The target is an Escherichia coli protein containing an integrase arm-type DNA-binding domain. The site on it spans helical surfaces, a short stretch of strand and neighbouring loops, including the C-terminal tail.

Target sequence: MSITRRLLTTAAVQKAKPADKDYDLPDGHGLTLSVRTSGKKIWRFRYQRPNSTARTNITLGYYPAVTLAAARTVHDEYLGLLAQGVNPKKLEQEAAEQEKKAIDSLFINV

Starting minibinder, 91 residues: SNLSEEEREEIRRRIKMYFVAILIFRKYGGNPGKISEEELEEFRRRRERGELSEEEEYQFEALEFLRKNRKEVRTLQTLRVMIRSLNRLLQ

Backbone model:
């Protein structure tokens, strides 16, 4: 049993229905399931950047490939980064740049 | 650090495999459950015949990893955490 106020259940996530406008279902601490009019369900994390008043968000992935448990795991990792003064979005952007360079070198003719 | 050069080289190889896993993960739309067993079996047969290039060896290992760990590896961020953890061991 969760010991913190986590607002979503697996049933609530599964049964969320699209409406005439996009809407969010919060899980707590800035994690939300965004339910699109199309029926797509997107995990988002909204937070305040370290050493700033500016807020930002990051997409964690799509339900059902990303389960509630998986979204919470990544969310917890990001909360840990923020506690260390690290901006998760910037870290992920830097990782994507590094990956692009590494992948390009793997598929150059050897 | 007390890592041998042999251990460091294995860590570098695994990091490279994880970068290939990221490429494959994106190819399957972020859903490694879509990796077919038939595709893996074809790779496995070619490997046993010595027909895989070095790049294909990485592809096969990454496919096996994603397929085997599909319950745990559901986001690119998980793969990136694994890479960061291994990089810390090298530094």

All structures and binding effects here are computed rather than measured, and may be mistaken.

At the start, binder helix 1 lies along target residues Q98 to L106, while helix 4 and the loop before it reach A65 to Y78 and L91 to E99. Each variant is built on, and compared with, the parent sequence, meaning the best design so far.

## Variant 1

How does V20→H + L23→P change binding to the target? It is predicted to erode binding severely.

In the parent, binder V20 grazes target L106, and binder L23 rests against target I103. The variant has no reliable bound arrangement. Proline lacks the backbone NH that a helix needs, so it may distort helix 1, though the histidine could also contribute.

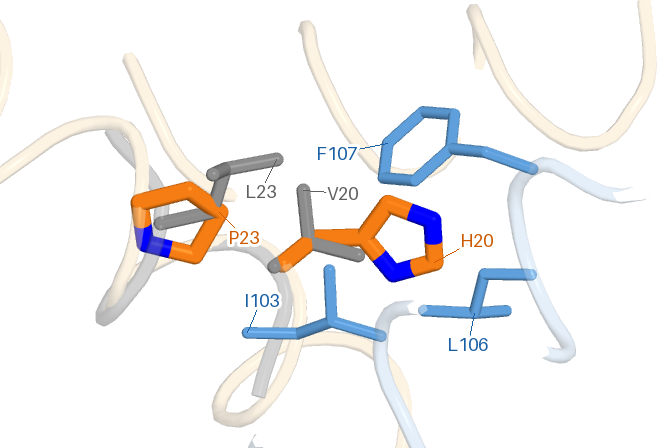
V20→H + L23→P overlaid on the parent's pose near target I103, L106 and F107, with old side chains gray, new ones orange and target residues blue. Dashes in these pictures mark polar contacts in a single prediction; the discussion ignores those that don't recur across predictions.

## Variant 2

What does Q77→Y + R84→F do to affinity? It lowers the predicted affinity.

On helix 4, binder Q77 touches target V74 and hydrogen bonds to Y78. Tyrosine reaches target L60, G61, V74 and E92 but loses that bond. Binder F84 keeps the arginine's contact with target L91 while dropping its charge. Wider contact apparently fails to repay the lost polar chemistry.

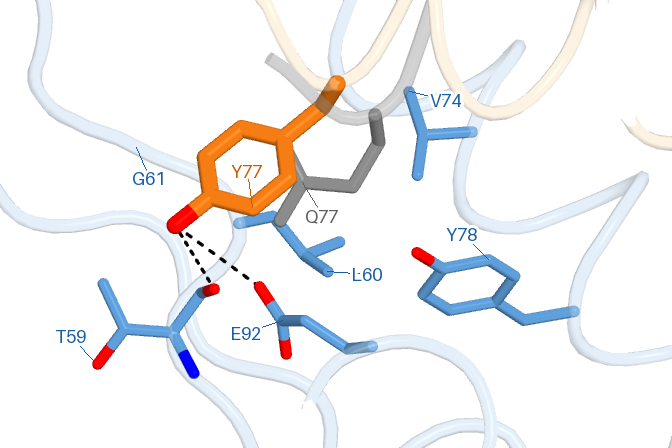
Q77→Y among target L60, G61, V74, Y78 and E92.

## Variant 3

How would F19→N + R80→Y change the interaction? It would be expected to weaken it greatly.

Binder F19 lies against target Q98, E99 and A102, while binder R80 forms salt bridges with target E92 and E99. The variant finds no convincing placement. Asparagine offers less nonpolar surface and tyrosine has no positive charge, so either could be responsible.

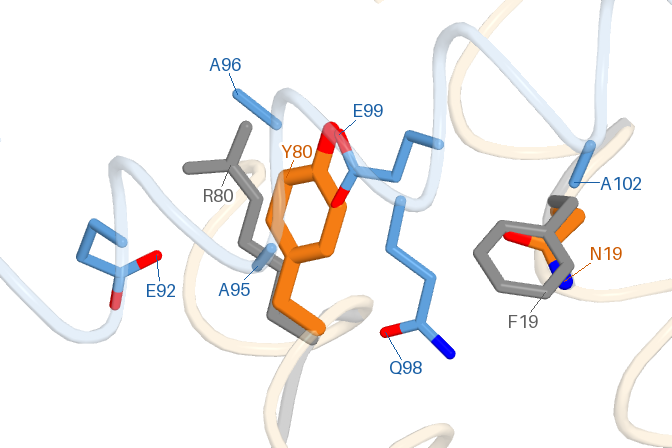
F19→N + R80→Y overlaid on the parent's pose near target E92, Q98, E99 and A102.

## Variant 4

Is N31→K + Q59→E better, worse or a tie? Better, by prediction, and it becomes the parent sequence.

On helix 3, binder Q59 only brushes target F107. Glutamate settles against target L106, F107 and I108 and hydrogen bonds to the backbone of F107 and I108, as suits a carboxylate facing exposed NH groups. Binder I24 also gains contact with target L106. Binder loop position 31 makes no lasting contact before or after, so E59 is the likelier cause, though it is not tested alone.

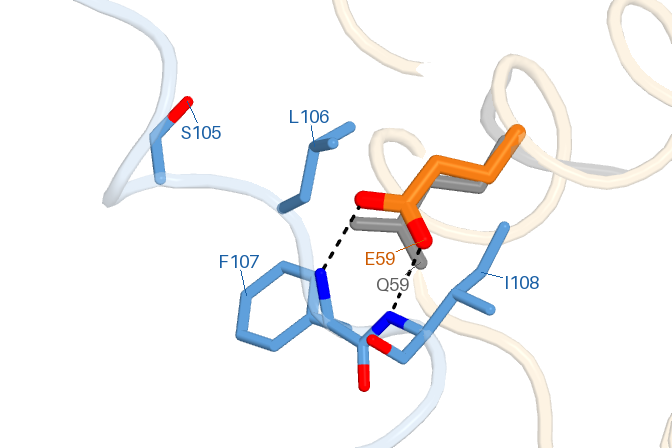
Q59→E beside target L106, F107 and I108, with the old binder overlaid on the new pose.

## Variant 5

What happens to binding with F19→N + K27→V? Predicted binding falls sharply.

Binder K27, on helix 1, touches target L106 and hydrogen bonds to the backbone of I108, which a valine side chain cannot do. The F19 ring also disappears from beside target Q98, E99 and A102. No dependable complex emerges, perhaps because helix 1 loses support in both places.

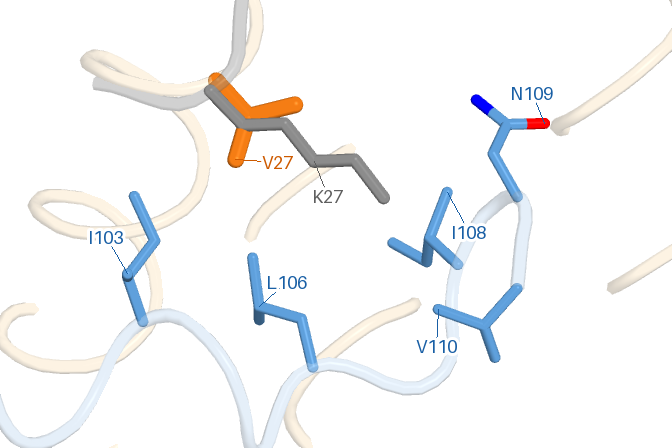
K27→V overlaid on the parent's pose near target I103, L106 and I108.

## Variant 6

What does F19→L + E59→D do to affinity for the target? It greatly lowers the computed affinity.

Both mutations look conservative, yet the binder can no longer be placed with confidence. Leucine may cover target Q98, E99 and A102 less well than the ring, and the shorter aspartate may miss the backbone of target F107 and I108. Keeping the chemical class does not guarantee the fit.

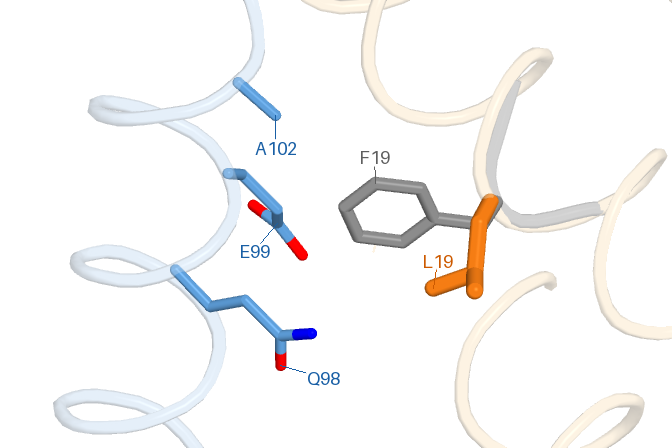
F19→L overlaid on the parent's pose near target Q98, E99 and A102.

## Variant 7

How would Y28→F + R80→P alter the interaction? It would weaken it drastically, according to the prediction.

Binder Y28 only skims target I108 and N109, whereas binder R80 pairs with target E92 and E99 and touches A95. The variant has no trustworthy pose. Proline is the stronger suspect, since it removes the charge and may bend helix 4.

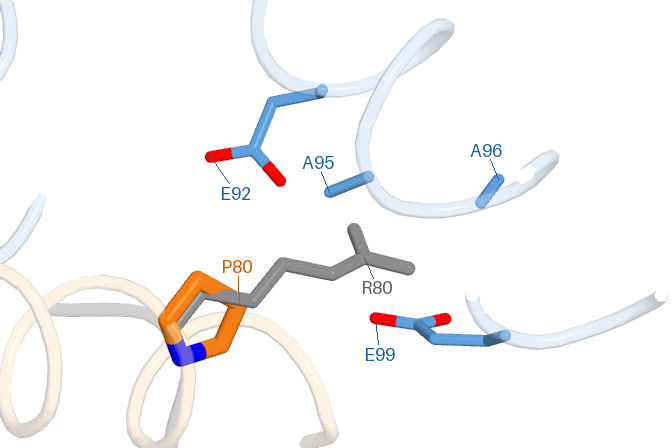
R80→P overlaid on the parent's pose near target E92, A95 and E99.

## Variant 8

Would you tag Y28→F + E39→L as better, worse or a tie? It is predicted to be better, and both mutations carry forward.

Without the hydroxyl, binder F28 meets nonpolar target V110. On helix 2, position 39 gives up a faint contact with target N109. Binder K27 gains target I103 but loses its bond to I108, and binder E59 stops leaning on I108. These mixed changes single out neither mutation, but they support blaming proline in the previous variant.

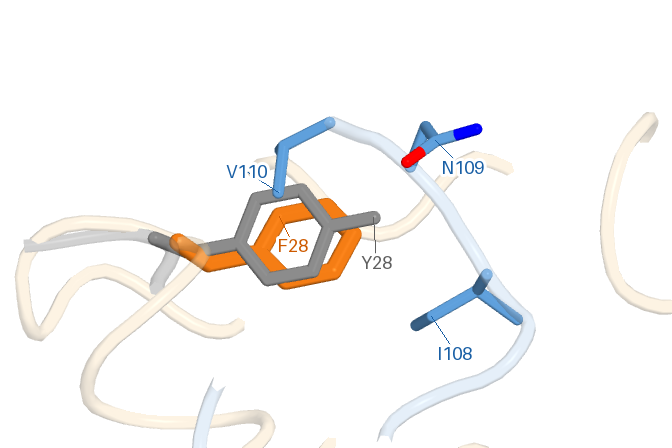
Y28→F beside target I108, N109 and V110.

## Variant 9

How does I22→P + K27→D change binding? It erodes modelled binding severely.

In the parent, binder I22 touches target E99, and binder K27 stretches along target I103, L106 and V110. The variant settles into no credible position. Proline may disrupt helix 1, while the short, charged aspartate is a poor substitute for lysine's long hydrocarbon stem.

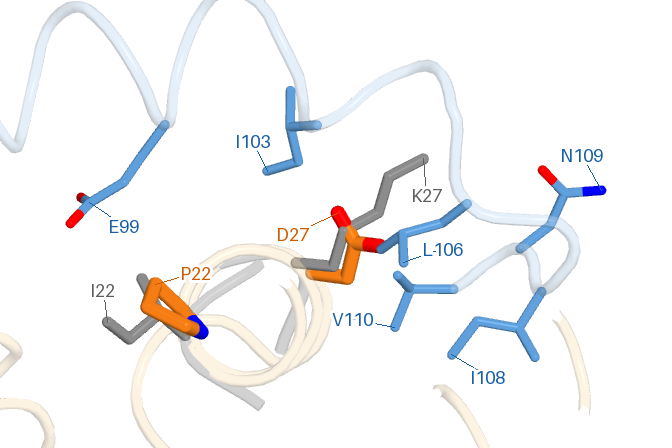
I22→P + K27→D overlaid on the parent's pose near target E99, I103, L106 and V110.

## Variant 10

Where does E59→Y + Q77→N take affinity? Far down, in the prediction.

Binder E59 hydrogen bonds to the backbone of target F107 and I108. Binder Q77, in this parent, bonds to the backbone of target T59 and touches V74. Tyrosine may be too bulky for the first role and asparagine too short for the second, but there is no reliable complex in which to check.

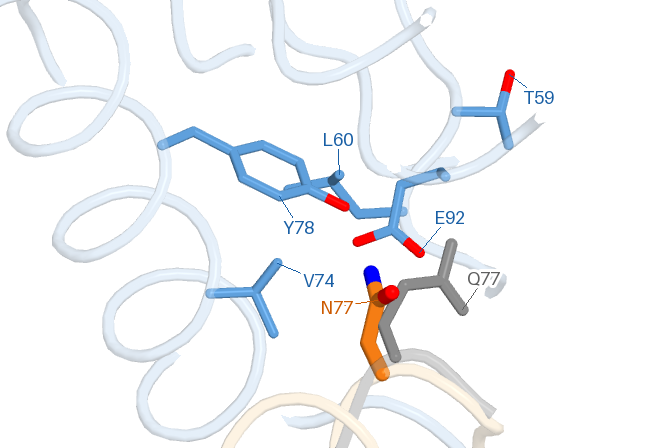
Q77→N overlaid on the parent's pose near target T59, V74 and Y78.

## Variant 11

How would R74→F + M82→K change the interaction with the target? It would be expected to strengthen it, and this variant becomes the parent sequence.

Binder loop residue R74 touches target A65, whereas phenylalanine makes no persistent contact. Position 82, on helix 4, has none as either residue. Nearby, binder V73 gains contact with target A70. The loop may sit more comfortably, but the contacts do not really explain the gain.

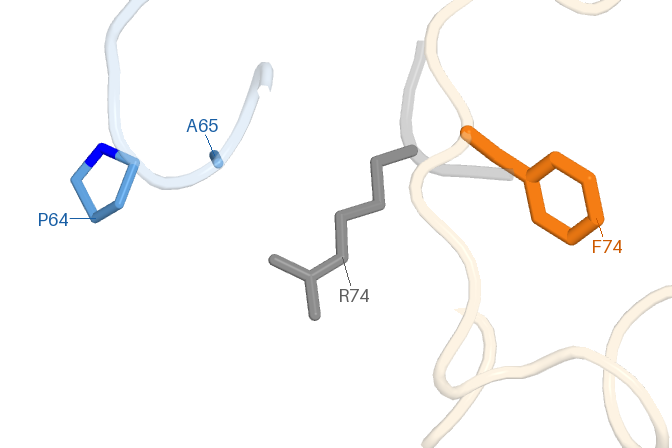
R74→F near target P64 and A65.

## Variant 12

Does Q77→H + R80→F come out better, worse or tied? Far worse, as computed.

Binder Q77 now hydrogen bonds to target Y78 and the T59 backbone while touching L60 and V74. Histidine may not reproduce that geometry, and phenylalanine cannot replace the salt bridges from binder R80 to target E92 and E99. The variant has no well-defined binding mode.

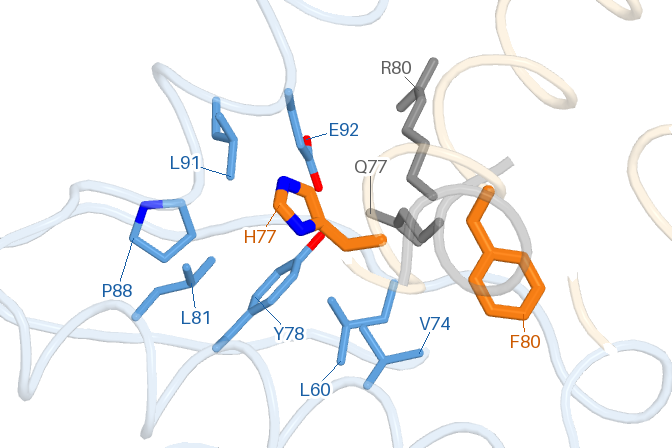
Q77→H + R80→F with target L60, V74, Y78, L91 and E92.

## Variant 13

What effect does L23→F + R26→N have on binding? It is predicted to erode it heavily.

Binder L23 nestles among target E99, A102, I103 and L106, while phenylalanine meets I103 and I108 instead. Asparagine loses binder R26's salt bridge to target E99 and its contact with I103. Binder I24 and K27 shed contacts too, suggesting that helix 1 sits less snugly.

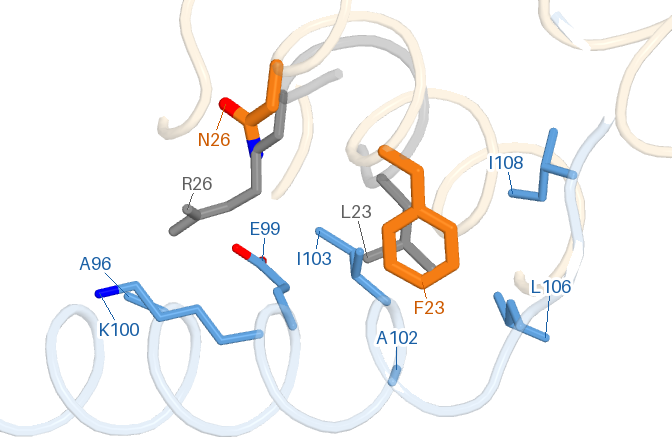
L23→F + R26→N beside target E99, A102, I103, L106 and I108.

## Variant 14

What does E59→Q + R88→T do to affinity? It lowers the expected affinity.

Glutamine keeps contact with target L106 and F107 and the bond to the F107 backbone, but loses the bond to I108. On helix 4, threonine gives up binder R88's salt bridge with target E77. Binder F28 gains target I108, while binder F43 loses it and binder K27 loses target I103. Either missing charge could matter.

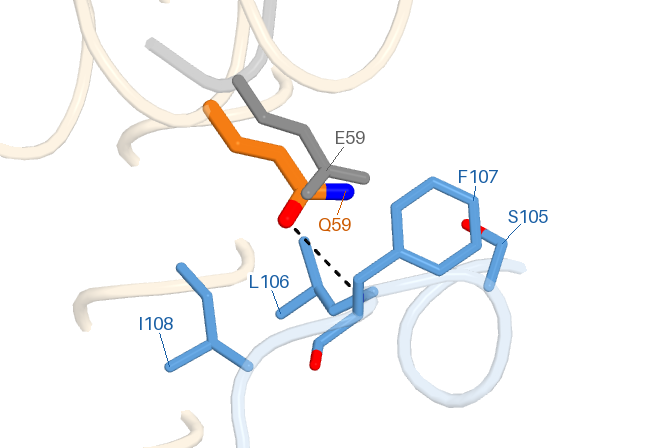
E59→Q beside target L106, F107 and I108.

## Variant 15

How would L23→V + E59→Q affect the interaction? It would weaken the modelled interaction.

Valine reaches the same target residues as leucine, though it is smaller and less suited to a helix. Glutamine here touches only target L106, with no backbone bonds to the tail. Binder K27 and V73 also lose target I103 and A70, respectively. Another setback with Q59 suggests that the carboxylate matters, without clearing valine.

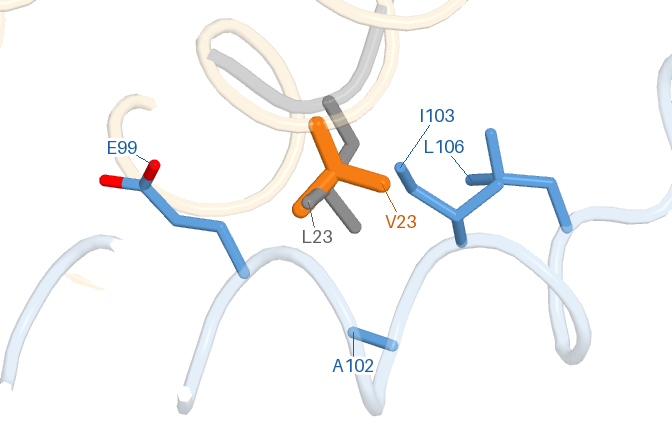
L23→V among target E99, A102, I103 and L106.

## Variant 16

Which tag fits E59→M + Q77→L: better, worse or tie? Worse, by prediction.

Methionine still touches target F107, and leucine meets target L60, V74 and E92, but the hydrogen bonds at both positions vanish. Binder T75 gains target V66, while binder I24 loses target L106 and I108. Nonpolar side chains seem able to occupy these spots without satisfying the target's polar groups.

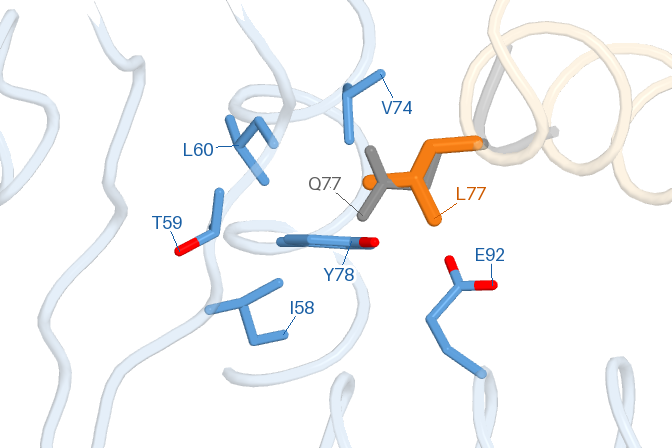
Q77→L among target T59, L60, V74, Y78 and E92.

## Variant 17

How does binding respond to F19→K + R26→L? It is predicted to decline.

Binder F19 rests on target E99 and A102, but lysine makes no stable contact despite the nearby acid. Leucine keeps binder R26's contact with target I103 and loses the salt bridge to E99. Moving the positive charge along helix 1 apparently does not replace the original pairing of ring and arginine.

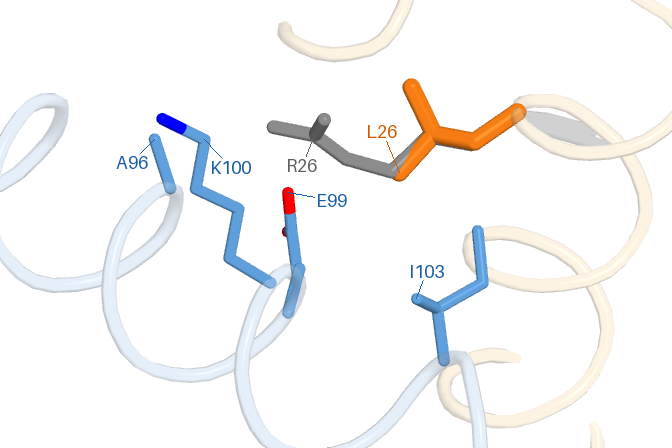
R26→L near target E99, K100 and I103.

## Variant 18

What does K27→F + Q77→G do to affinity for the target? It lowers the predicted affinity steeply.

Phenylalanine retains lysine's contacts with target I103 and L106 and adds I108 and N109. Glycine, however, loses the bonds to target T59 and Y78 and scarcely reaches V74. The salt bridge from binder R88 to target E77 also goes, so a loosened helix 4 may outweigh the added contact.

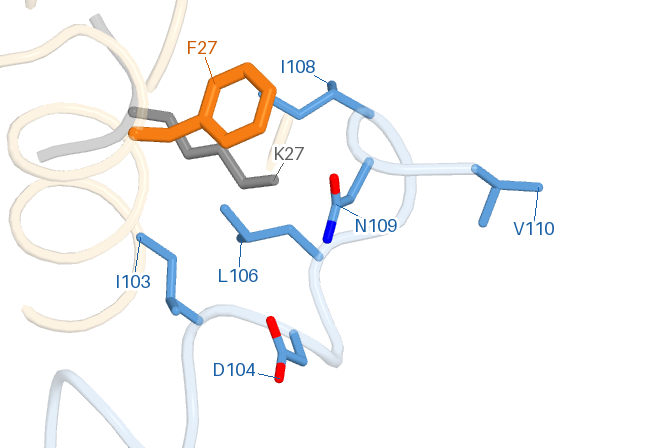
K27→F beside target I103, L106, I108 and N109.

## The resulting design

The best design is variant 11, predicted to be far better than the start. It carries Y28→F + N31→K + E39→L + Q59→E + R74→F + M82→K.

Final sequence: SNLSEEEREEIRRRIKMYFVAILIFRKFGGKPGKISEELLEEFRRRRERGELSEEEEYEFEALEFLRKNRKEVFTLQTLRVKIRSLNRLLQ

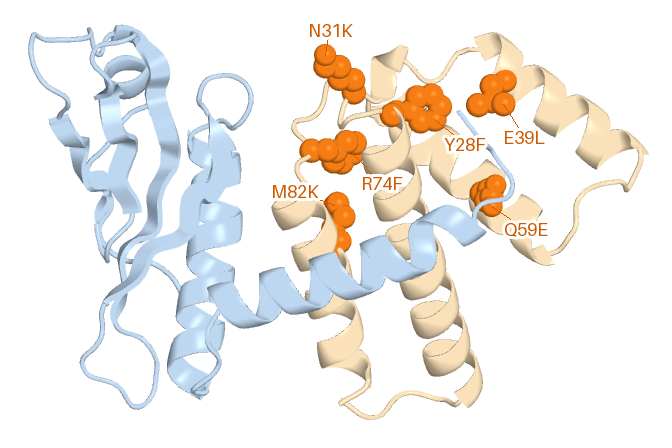
The whole final complex, with the target pale blue, the binder pale orange and side chains that differ from the start as orange spheres.

What does this target want from a binder? Mutations come in pairs here, so each position's preference is an inference. Along target E99 to I108, the predictions favor a nonpolar face on binder helix 1: an aromatic F19 with aliphatic I22, L23 and I24. Long, positive side chains flank it, with R26 pairing with target E99 and K27 lying across target I103 and L106.

At the target's tail, they favor glutamate at binder position 59, bonded to the backbone of F107 and I108. Binder F43 and L63 support it against target I108, and binder E55 and E56 against target F107. On helix 4, they favor glutamine at 77 for target T59 and Y78, nonpolar V81 against target V74, and arginines at 80, 84 and 88 facing target E77, E92 and E99.

The predictions argue against proline in the contacting helices, removing those salt bridges, and replacing F19, E59 or Q77. They also give no reason to trade a well-placed hydrogen bond for a bulkier side chain that merely touches more of the target.